Glutathione S-transferase (GST) N-terminal domain-containing protein presents a mixed surface to a binder. One stretch of strand offers nonpolar side chains alongside backbone groups that can still form hydrogen bonds, while the loops and helices around it carry both lysines and acids. A good partner must cover the greasy patch, satisfy the exposed backbone, and place its charges next to opposite ones. The binder here was a nanobody, a single antibody domain that makes most of its contacts through three loops, CDR1 to CDR3. The structures were modelled, and every verdict on binding is likewise a prediction drawn from a computed score of the interface, not a measurement.

Target sequence: MLELYHFESCPYCQKVRNKLEELDVSYVSHPSLQGSRNRERAKKLTAEVQFPLLVDTDRNVVMIESDDICKYLEEHYGKRKS

Starting nanobody: QVQLVESGGGLVQAGGSLRLSCAASGFTGPILLMAWYRQAPGKEREWVAAIIVRNGETRYADSVKGRFTISRDNAKNTVYLQMNSLKPEDTAVYYCNVLAPYTSRYSLMYWGQGTQVTVSA

A model of the two together, with the target as the first chain:
């Protein structure tokens, strides 16, 4: 299951949201505004608390950096042509 | 190849102390974060404490703050959880969790098999 820690005004988060939409991939959204419970949850998962933060629980992956996240999504969730 | 081995669990009376250890082996890169989680029967796994390897920063769940202390031994890649003033509510299987780089682009979470802690009234 893909989980995204993000917030609406974040341009780097928008890049990842756009990639997920392009790939037709479902995910759990964790809105992570300053002071939110989801921001506190993100702090438990990683040494560097930066957004967007992607967690792939099926692969135990934790990652930051929107460009790296987009490459990961393309690589593992990219649409297959029949 | 990567292994996390928890030890130090057991049966203890309320008010007592235990020290858990987790030995991490088989990692080729630097460990980023080491943590303890616990799971009581019929409950979801809950985060307990973490230590950030690069700077030694520690973080604790409110339920254990002031009673538990997380620490590590750099030379052995071993994390400890000193549990003092134990309560029956602390009864759970305790899991070691390690975050470490897998590629230059992302990290993996690794989990141990768990060690049982039982606190009798």
């Amino acid at each position: 299951m893909l989980e995204l820690y993000h917030f609406e005004s974040c341009p780097y988060c928008q890049k990842v949201r756009n990639k997920l939409e392009e790939l037709d991939v479902s995910y759990v959204s964790h809105p992570s505004l300053q002071g939110s419970r989801n921001r506190e949850r993100a702090k438990k998962l990683t040494a560097e608390v930066q957004f967007p933060l992607l967690v792939d629980t099926d692969r135990n992956v934790v990652m930051i950096e929107s460009d790296d996240i987009c490459k990961y999504l393309e690589e593992h969730y990219g649409k297959r042509k029949s | 190849q990567v292994q996390l081995v928890e030890s130090g669990g057991g049966l203890v009376q309320a008010g007592g102390s235990l020290r858990l250890s987790c030995a991490a082996s088989g990692f080729t890169g630097p460990i980023l974060l080491m943590a303890w989680y616990r799971q009581a029967p019929g409950k979801e796994r809950e985060w307990v404490a973490a230590i950030i390897v690069r700077n030694g920063e520690t973080r604790y769940a409110d339920s254990v703050k002031g009673r538990f202390t997380i620490s590590r031994d750099n030379a052995k890649n071993t994390v400890y959880l000193q549990m003092n003033s134990l309560k029956p509510e602390d009864t759970a299987v305790y899991y070691c969790n390690v975050l470490a780089p897998y590629t230059s682009r992302y990290s993996l979470m690794y989990w141990g098999q768990g060690t049982q802690v039982t606190v009798s009234a």

Numbers count straight along each chain, not by an antibody scheme. In the starting model, the nanobody's CDR3 ran beside the target strand, with Ser107 and Met109 making backbone-to-backbone hydrogen bonds to the target's Val62 and Asn60. Tyr106 covered the target's Val61, Met63 and Tyr72, Leu108 touched Val61, and Leu99 sat against Thr46 and Val62. Arg105 lay on Asp68 and formed a salt bridge with Glu75. At the other edge, Leu33 (CDR1) met Thr46, Ile52 (CDR2) met Ala47, framework Trp47 rested on Lys44, and the Arg59 side chain (CDR2) hydrogen-bonded to the backbone of Lys43. This was the first working design.

The first mutant changed leucine 33 to glutamine and serine 107 to leucine, and it was a poorer predicted binder than the working design. Gln33 exchanged a nonpolar contact with the target's Thr46 for hydrogen bonds to the backbone of Lys44, Leu45 and Ala47. Leu107 kept the backbone bond to Val62, but Tyr106 lost its contact with Tyr72. That loss may have contributed, though the pair of edits cannot be separated here.

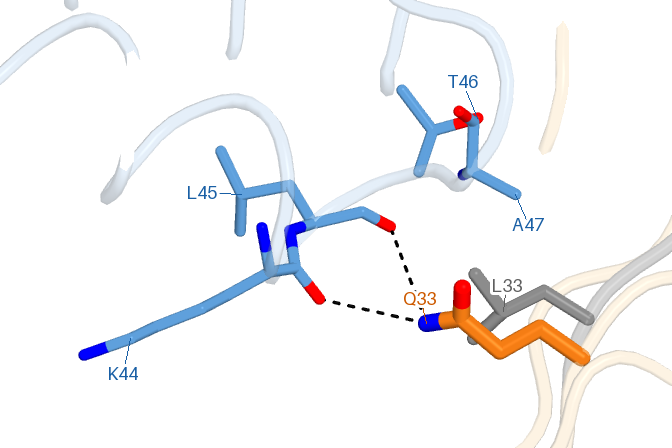
Leucine 33 to glutamine, with the old side chain in gray, the new one in orange, and the target's Lys44, Leu45, Thr46 and Ala47 in blue. These views use one predicted model apiece and draw its polar contacts as dashes; the text goes by what most predictions agree on, which may be fewer bonds.

The next mutant, proline 101 to arginine in CDR3, was predicted to bind about as well as the working design, which stayed unchanged. Neither residue held a steady contact with the target, which fits the flat result.

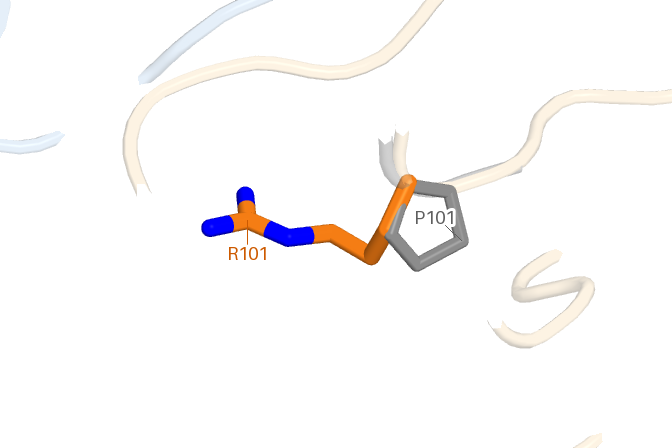
Proline 101 to arginine, with no target residue close enough to be drawn.

Leucine 99 to tyrosine and leucine 108 to arginine were then tried together, and the pair was predicted to destabilize the complex. The whole binder shifted. Tyr99 now reached the target's Ile64 and Asp68, and Arg108 hydrogen-bonded to the backbone of Asn60, while binder Tyr37 gained contacts with Leu45. In exchange, Leu33, Trp47 and Ile52 lost their packing on Thr46, Lys44 and Ala47. The new polar contacts probably did not repay those losses.

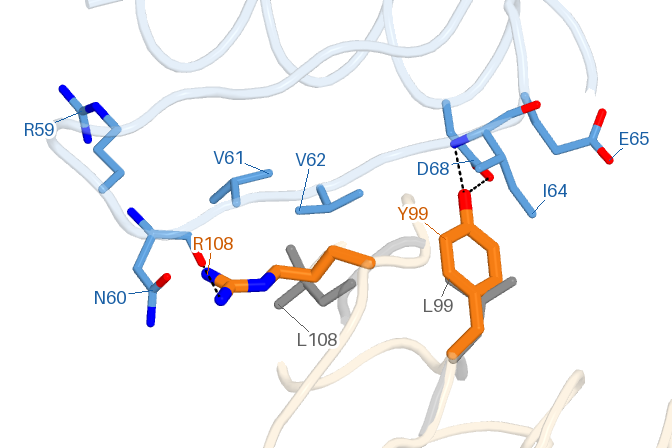
Leucine 99 to tyrosine and leucine 108 to arginine, with the old binder laid onto the new pose beside target residues including Asn60, Val61, Ile64 and Asp68.

A mutant with arginine 105 to serine and leucine 108 to isoleucine was computed to be unfavorable relative to the working design. Ser105 made only slight contact with the target's Met63 and Asp68, and the salt bridge to Glu75 was gone. Ile108 still touched Val61 and added Asn60. Losing a charge pair without a replacement is a plausible cause, but the isoleucine was not tested separately.

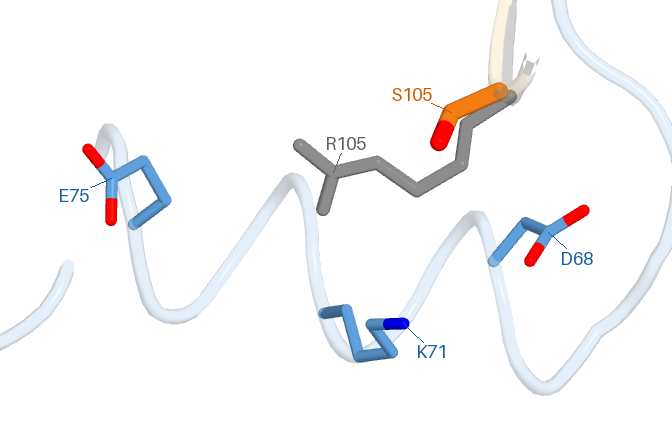
Arginine 105 to serine, near the target's Asp68, Lys71 and Glu75.

Leucine 33 to tyrosine, combined with arginine 59 to serine, was expected to reduce affinity by a large margin. The modelling gave no dependable placement for this mutant, so its contacts cannot be read. Before the edits, Leu33 sat on the target's Thr46 and Arg59 bonded to the backbone of Lys43. Tyrosine is much bulkier than leucine, and serine much shorter than arginine, so either edit could have been at fault.

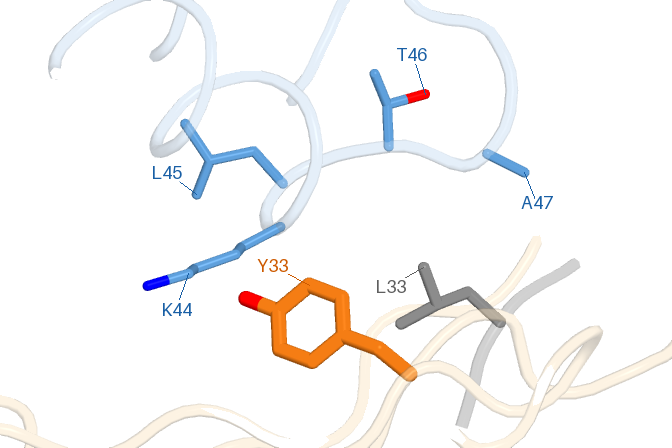
Leucine 33 to tyrosine, near the target's Lys44, Leu45, Thr46 and Ala47.

Serine 107 to leucine was next made alone, and this mutant was predicted to bind more weakly than the working design. The backbone hydrogen bond to the target's Val62 survived, and the larger side chain gained no listed contact. The contacts do not explain the drop.

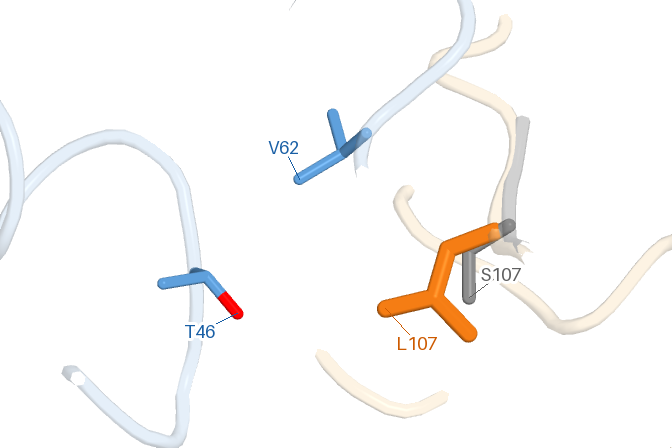
Serine 107 to leucine, near the target's Thr46 and Val62.

Changing tyrosine 106 to glutamate and serine 107 to tryptophan gave a far poorer predicted binder, again without a trustworthy pose. In the working design, Tyr106 covered the target's Val61, Met63 and Tyr72. A negative charge suits such a largely nonpolar patch badly, which may be part of the reason, but the bulky Trp107 was changed at the same time.

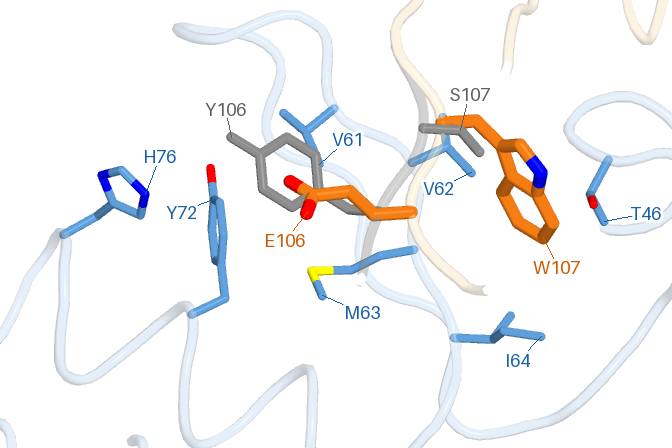
Tyrosine 106 to glutamate and serine 107 to tryptophan, near target residues including Val61, Val62, Met63 and Tyr72.

Proline 101 to arginine and arginine 105 to serine were then combined, and the pair was predicted to stabilize the complex; it became the working design. Arg101 still had no steady contact. Ser105 gave up the salt bridge to Glu75, but now formed a backbone-to-backbone hydrogen bond with the target's Ile64, touched Ile64, Glu65 and Asp68, and hydrogen-bonded to Asp68. Met109 also gained contact with Asn60. A small polar residue may let the loop sit close to the strand here, though the gain belongs to the pair.

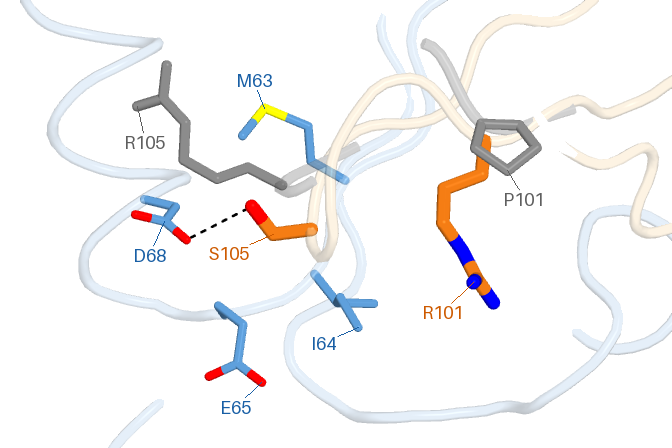
Proline 101 to arginine and arginine 105 to serine, with the old binder laid onto the new pose beside the target's Met63, Ile64, Glu65 and Asp68.

In this new background, serine 107 to leucine was made again, and the mutant was predicted to bind more tightly, so it replaced the working design. This time Leu107 kept its backbone bond and also packed on the target's Val62, a sensible match of two nonpolar side chains. Arg59 exchanged its bond to the Lys43 backbone for a salt bridge with Glu40, and Leu108 lost Val61. The same edit had scored worse in the starting background, so its value depends on its surroundings.

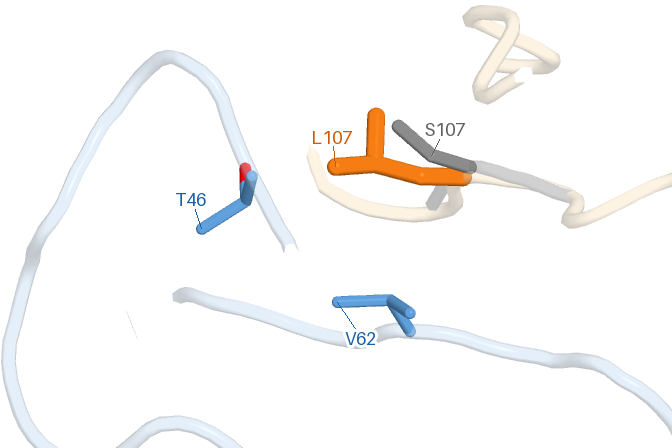
Serine 107 to leucine in the new background, near the target's Thr46 and Val62.

A mutant with leucine 33 to phenylalanine and leucine 107 to threonine was predicted to destabilize the complex strongly. No reliable pose emerged. The working design had Leu33 on the target's Thr46 and Leu107 on Val62. Threonine is smaller and more polar than leucine, and phenylalanine is bulkier, but nothing shows which edit mattered more.

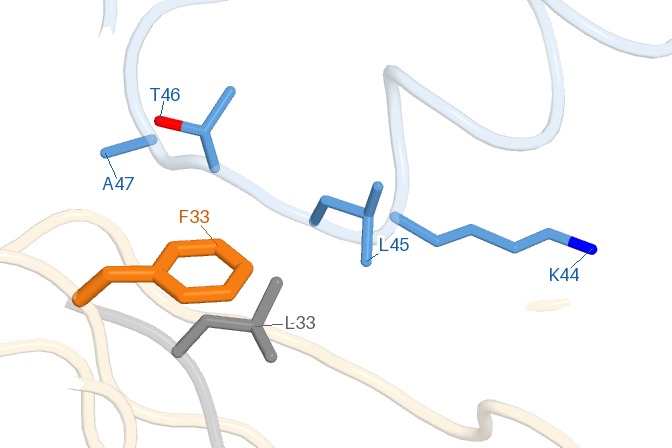
Leucine 33 to phenylalanine, near the target's Lys44, Leu45, Thr46 and Ala47.

Three edits came next: leucine 33 to glutamine, isoleucine 52 to threonine and tyrosine 106 to methionine. Together they were expected to enhance affinity, and the mutant became the working design. Gln33 hydrogen-bonded to the backbone of the target's Lys44, Leu45 and Ala47 while still touching Thr46. Met106 covered the same Val61, Met63 and Tyr72 as the tyrosine had, whereas Thr52 made only marginal contact with Ala47. Leu32 gained Glu48, and Arg59 regained the Lys43 backbone, while Leu107 and Met109 lost contact with Val62. The added hydrogen bonds are a likely contributor, but the three edits share the credit.

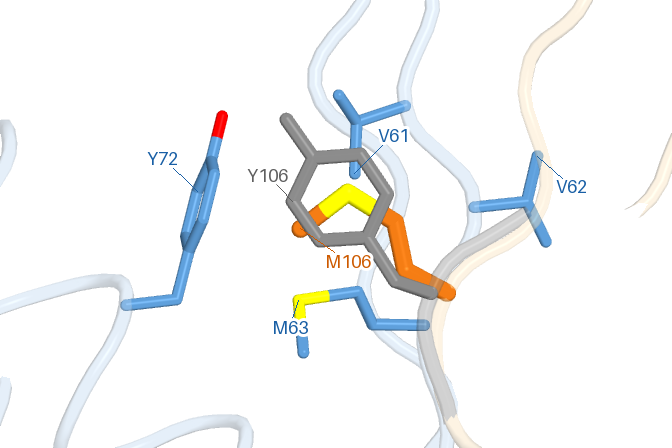
Tyrosine 106 to methionine, near the target's Val61, Val62, Met63 and Tyr72.

Glutamine 33 to aspartate, made alone, was a poorer predicted binder than the working design. Asp33 kept a bond to the Ala47 backbone and added one to Thr46, but lost those to the backbone of Lys44 and Leu45. Its shorter side chain probably reaches less of this loop.

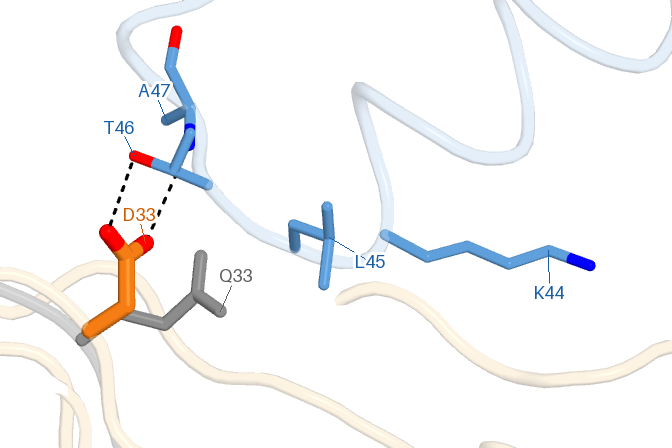
Glutamine 33 to aspartate, near the target's Lys44, Leu45, Thr46 and Ala47.

Serine 105 to arginine, which restored the original residue, was computed to be highly unfavorable. Arg105 paired its charge with the target's Asp68, yet the backbone bond to Ile64 and the contacts with Ile64 and Glu65 disappeared. Leu32 also lost Glu48. One salt bridge apparently could not make up for this, even with new contacts from Leu107, Leu108 and Met109 to the valines.

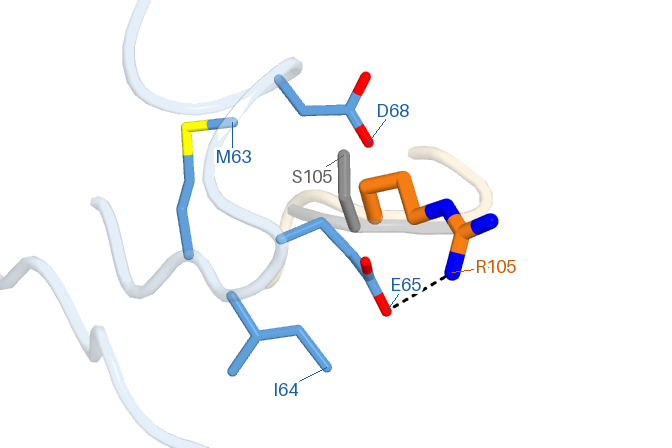
Serine 105 to arginine, near the target's Met63, Ile64, Glu65 and Asp68.

The mutant with leucine 99 to tyrosine, arginine 101 to asparagine and serine 105 to glycine was predicted to bind far more weakly, with no pose to rely on. In the working design, Arg101 had come to form a salt bridge with the target's Glu48. Neutral asparagine cannot supply that charge, a possible factor among three.

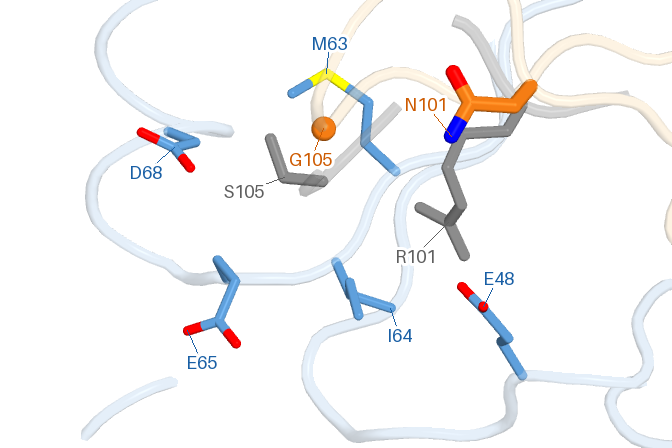
Arginine 101 to asparagine and serine 105 to glycine, with the mutant laid onto the earlier design's pose beside the target's Glu48, Met63, Ile64, Glu65 and Asp68.

Serine 105 to glycine on its own was predicted to destabilize the complex. Gly105 preserved the backbone bond to the target's Ile64, but the hydrogen bond to Asp68 and the packing on Ile64, Glu65 and Asp68 were lost. Glycine has no side chain to provide them, which suggests that serine's small polar group matters.

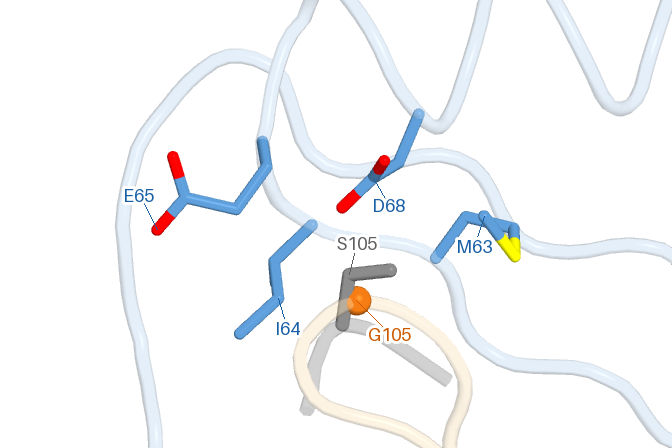
Serine 105 to glycine, near the target's Met63, Ile64, Glu65 and Asp68.

Glutamine 33 to threonine and methionine 109 to phenylalanine together made a much poorer predicted binder. Thr33 only grazed the target's Lys44, Leu45 and Thr46, and Arg59 lost its bond to the Lys43 backbone. Phe109 kept its contacts with Asn60 and added Val62. Threonine's shorter reach is the likelier weakness, but the phenylalanine cannot be cleared.

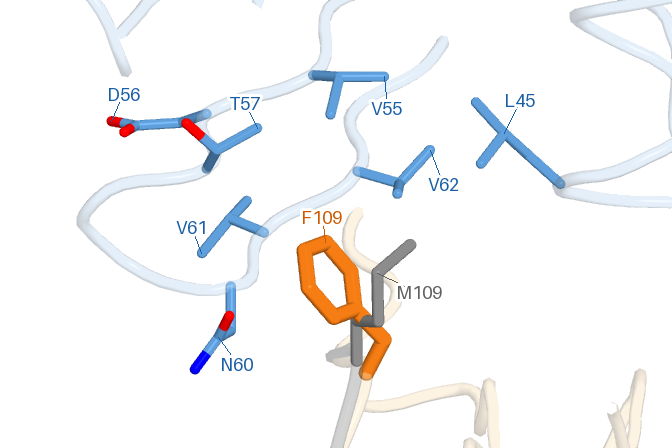
Methionine 109 to phenylalanine, near target residues including Asn60, Val61 and Val62.

Serine 105 to methionine was expected to reduce affinity greatly. Met105 touched the target's Asp68 but lost both the hydrogen bond to it and the backbone bond to Ile64. A nonpolar side chain is a poor match for an acid, which may explain part of the drop.

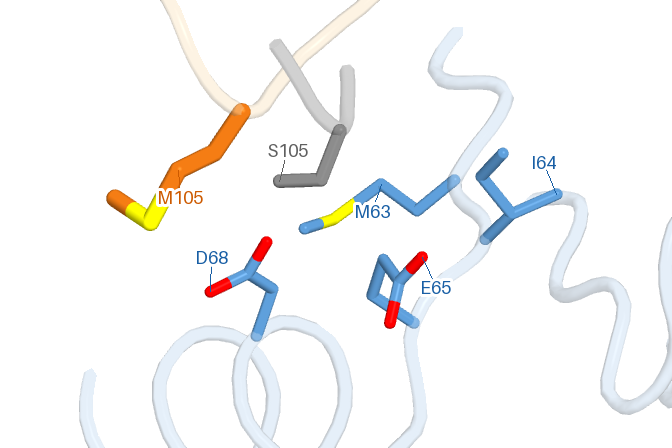
Serine 105 to methionine, near the target's Met63, Ile64, Glu65 and Asp68.

The best design overall was therefore the mutant that brought in Gln33, Thr52 and Met106, on top of the earlier Arg101, Ser105 and Leu107. It is predicted to bind far more tightly than the starting nanobody.

Final design: QVQLVESGGGLVQAGGSLRLSCAASGFTGPILQMAWYRQAPGKEREWVAAITVRNGETRYADSVKGRFTISRDNAKNTVYLQMNSLKPEDTAVYYCNVLARYTSSMLLMYWGQGTQVTVSA

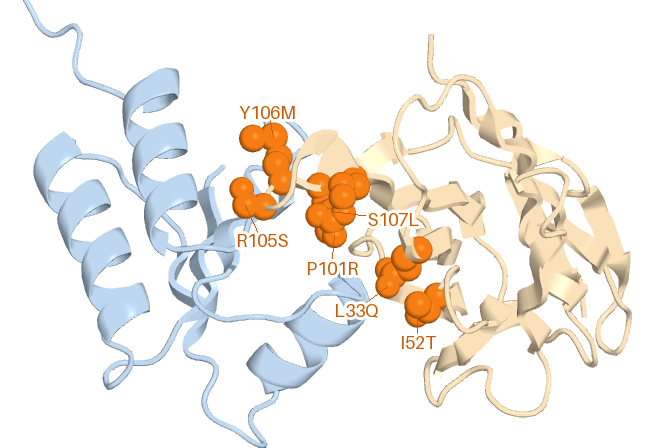
The whole final complex, with the target in pale blue, the binder in pale orange, and the side chains that differ from the start as orange spheres.

The clearest lesson concerns binder position 105, beside the target's Ile64 and Asp68. In the improved background, the predictions favor serine: arginine, glycine and methionine each scored worse when tested alone. At position 33, they favor a side chain long enough to hydrogen-bond to the backbone around Lys44 to Ala47. Aspartate alone was worse than glutamine, while threonine, tyrosine and phenylalanine appeared only in losing combinations.

Position 106 needs to cover Val61, Met63 and Tyr72; methionine and tyrosine both did, and a charged glutamate looks risky. Leucine at 107 is favored only alongside the Arg101 and Ser105 changes. Arg101 can pair with Glu48, and Arg59 can hold the Lys43 backbone, though neither contribution was isolated. Leucine at 99 and methionine at 109 remain the cautious choices, since their replacements came only in losing combinations. Above all, the predictions favor keeping CDR3 hydrogen-bonded along the strand and avoiding side chains that cost it that contact, even when they offer a new charge pair.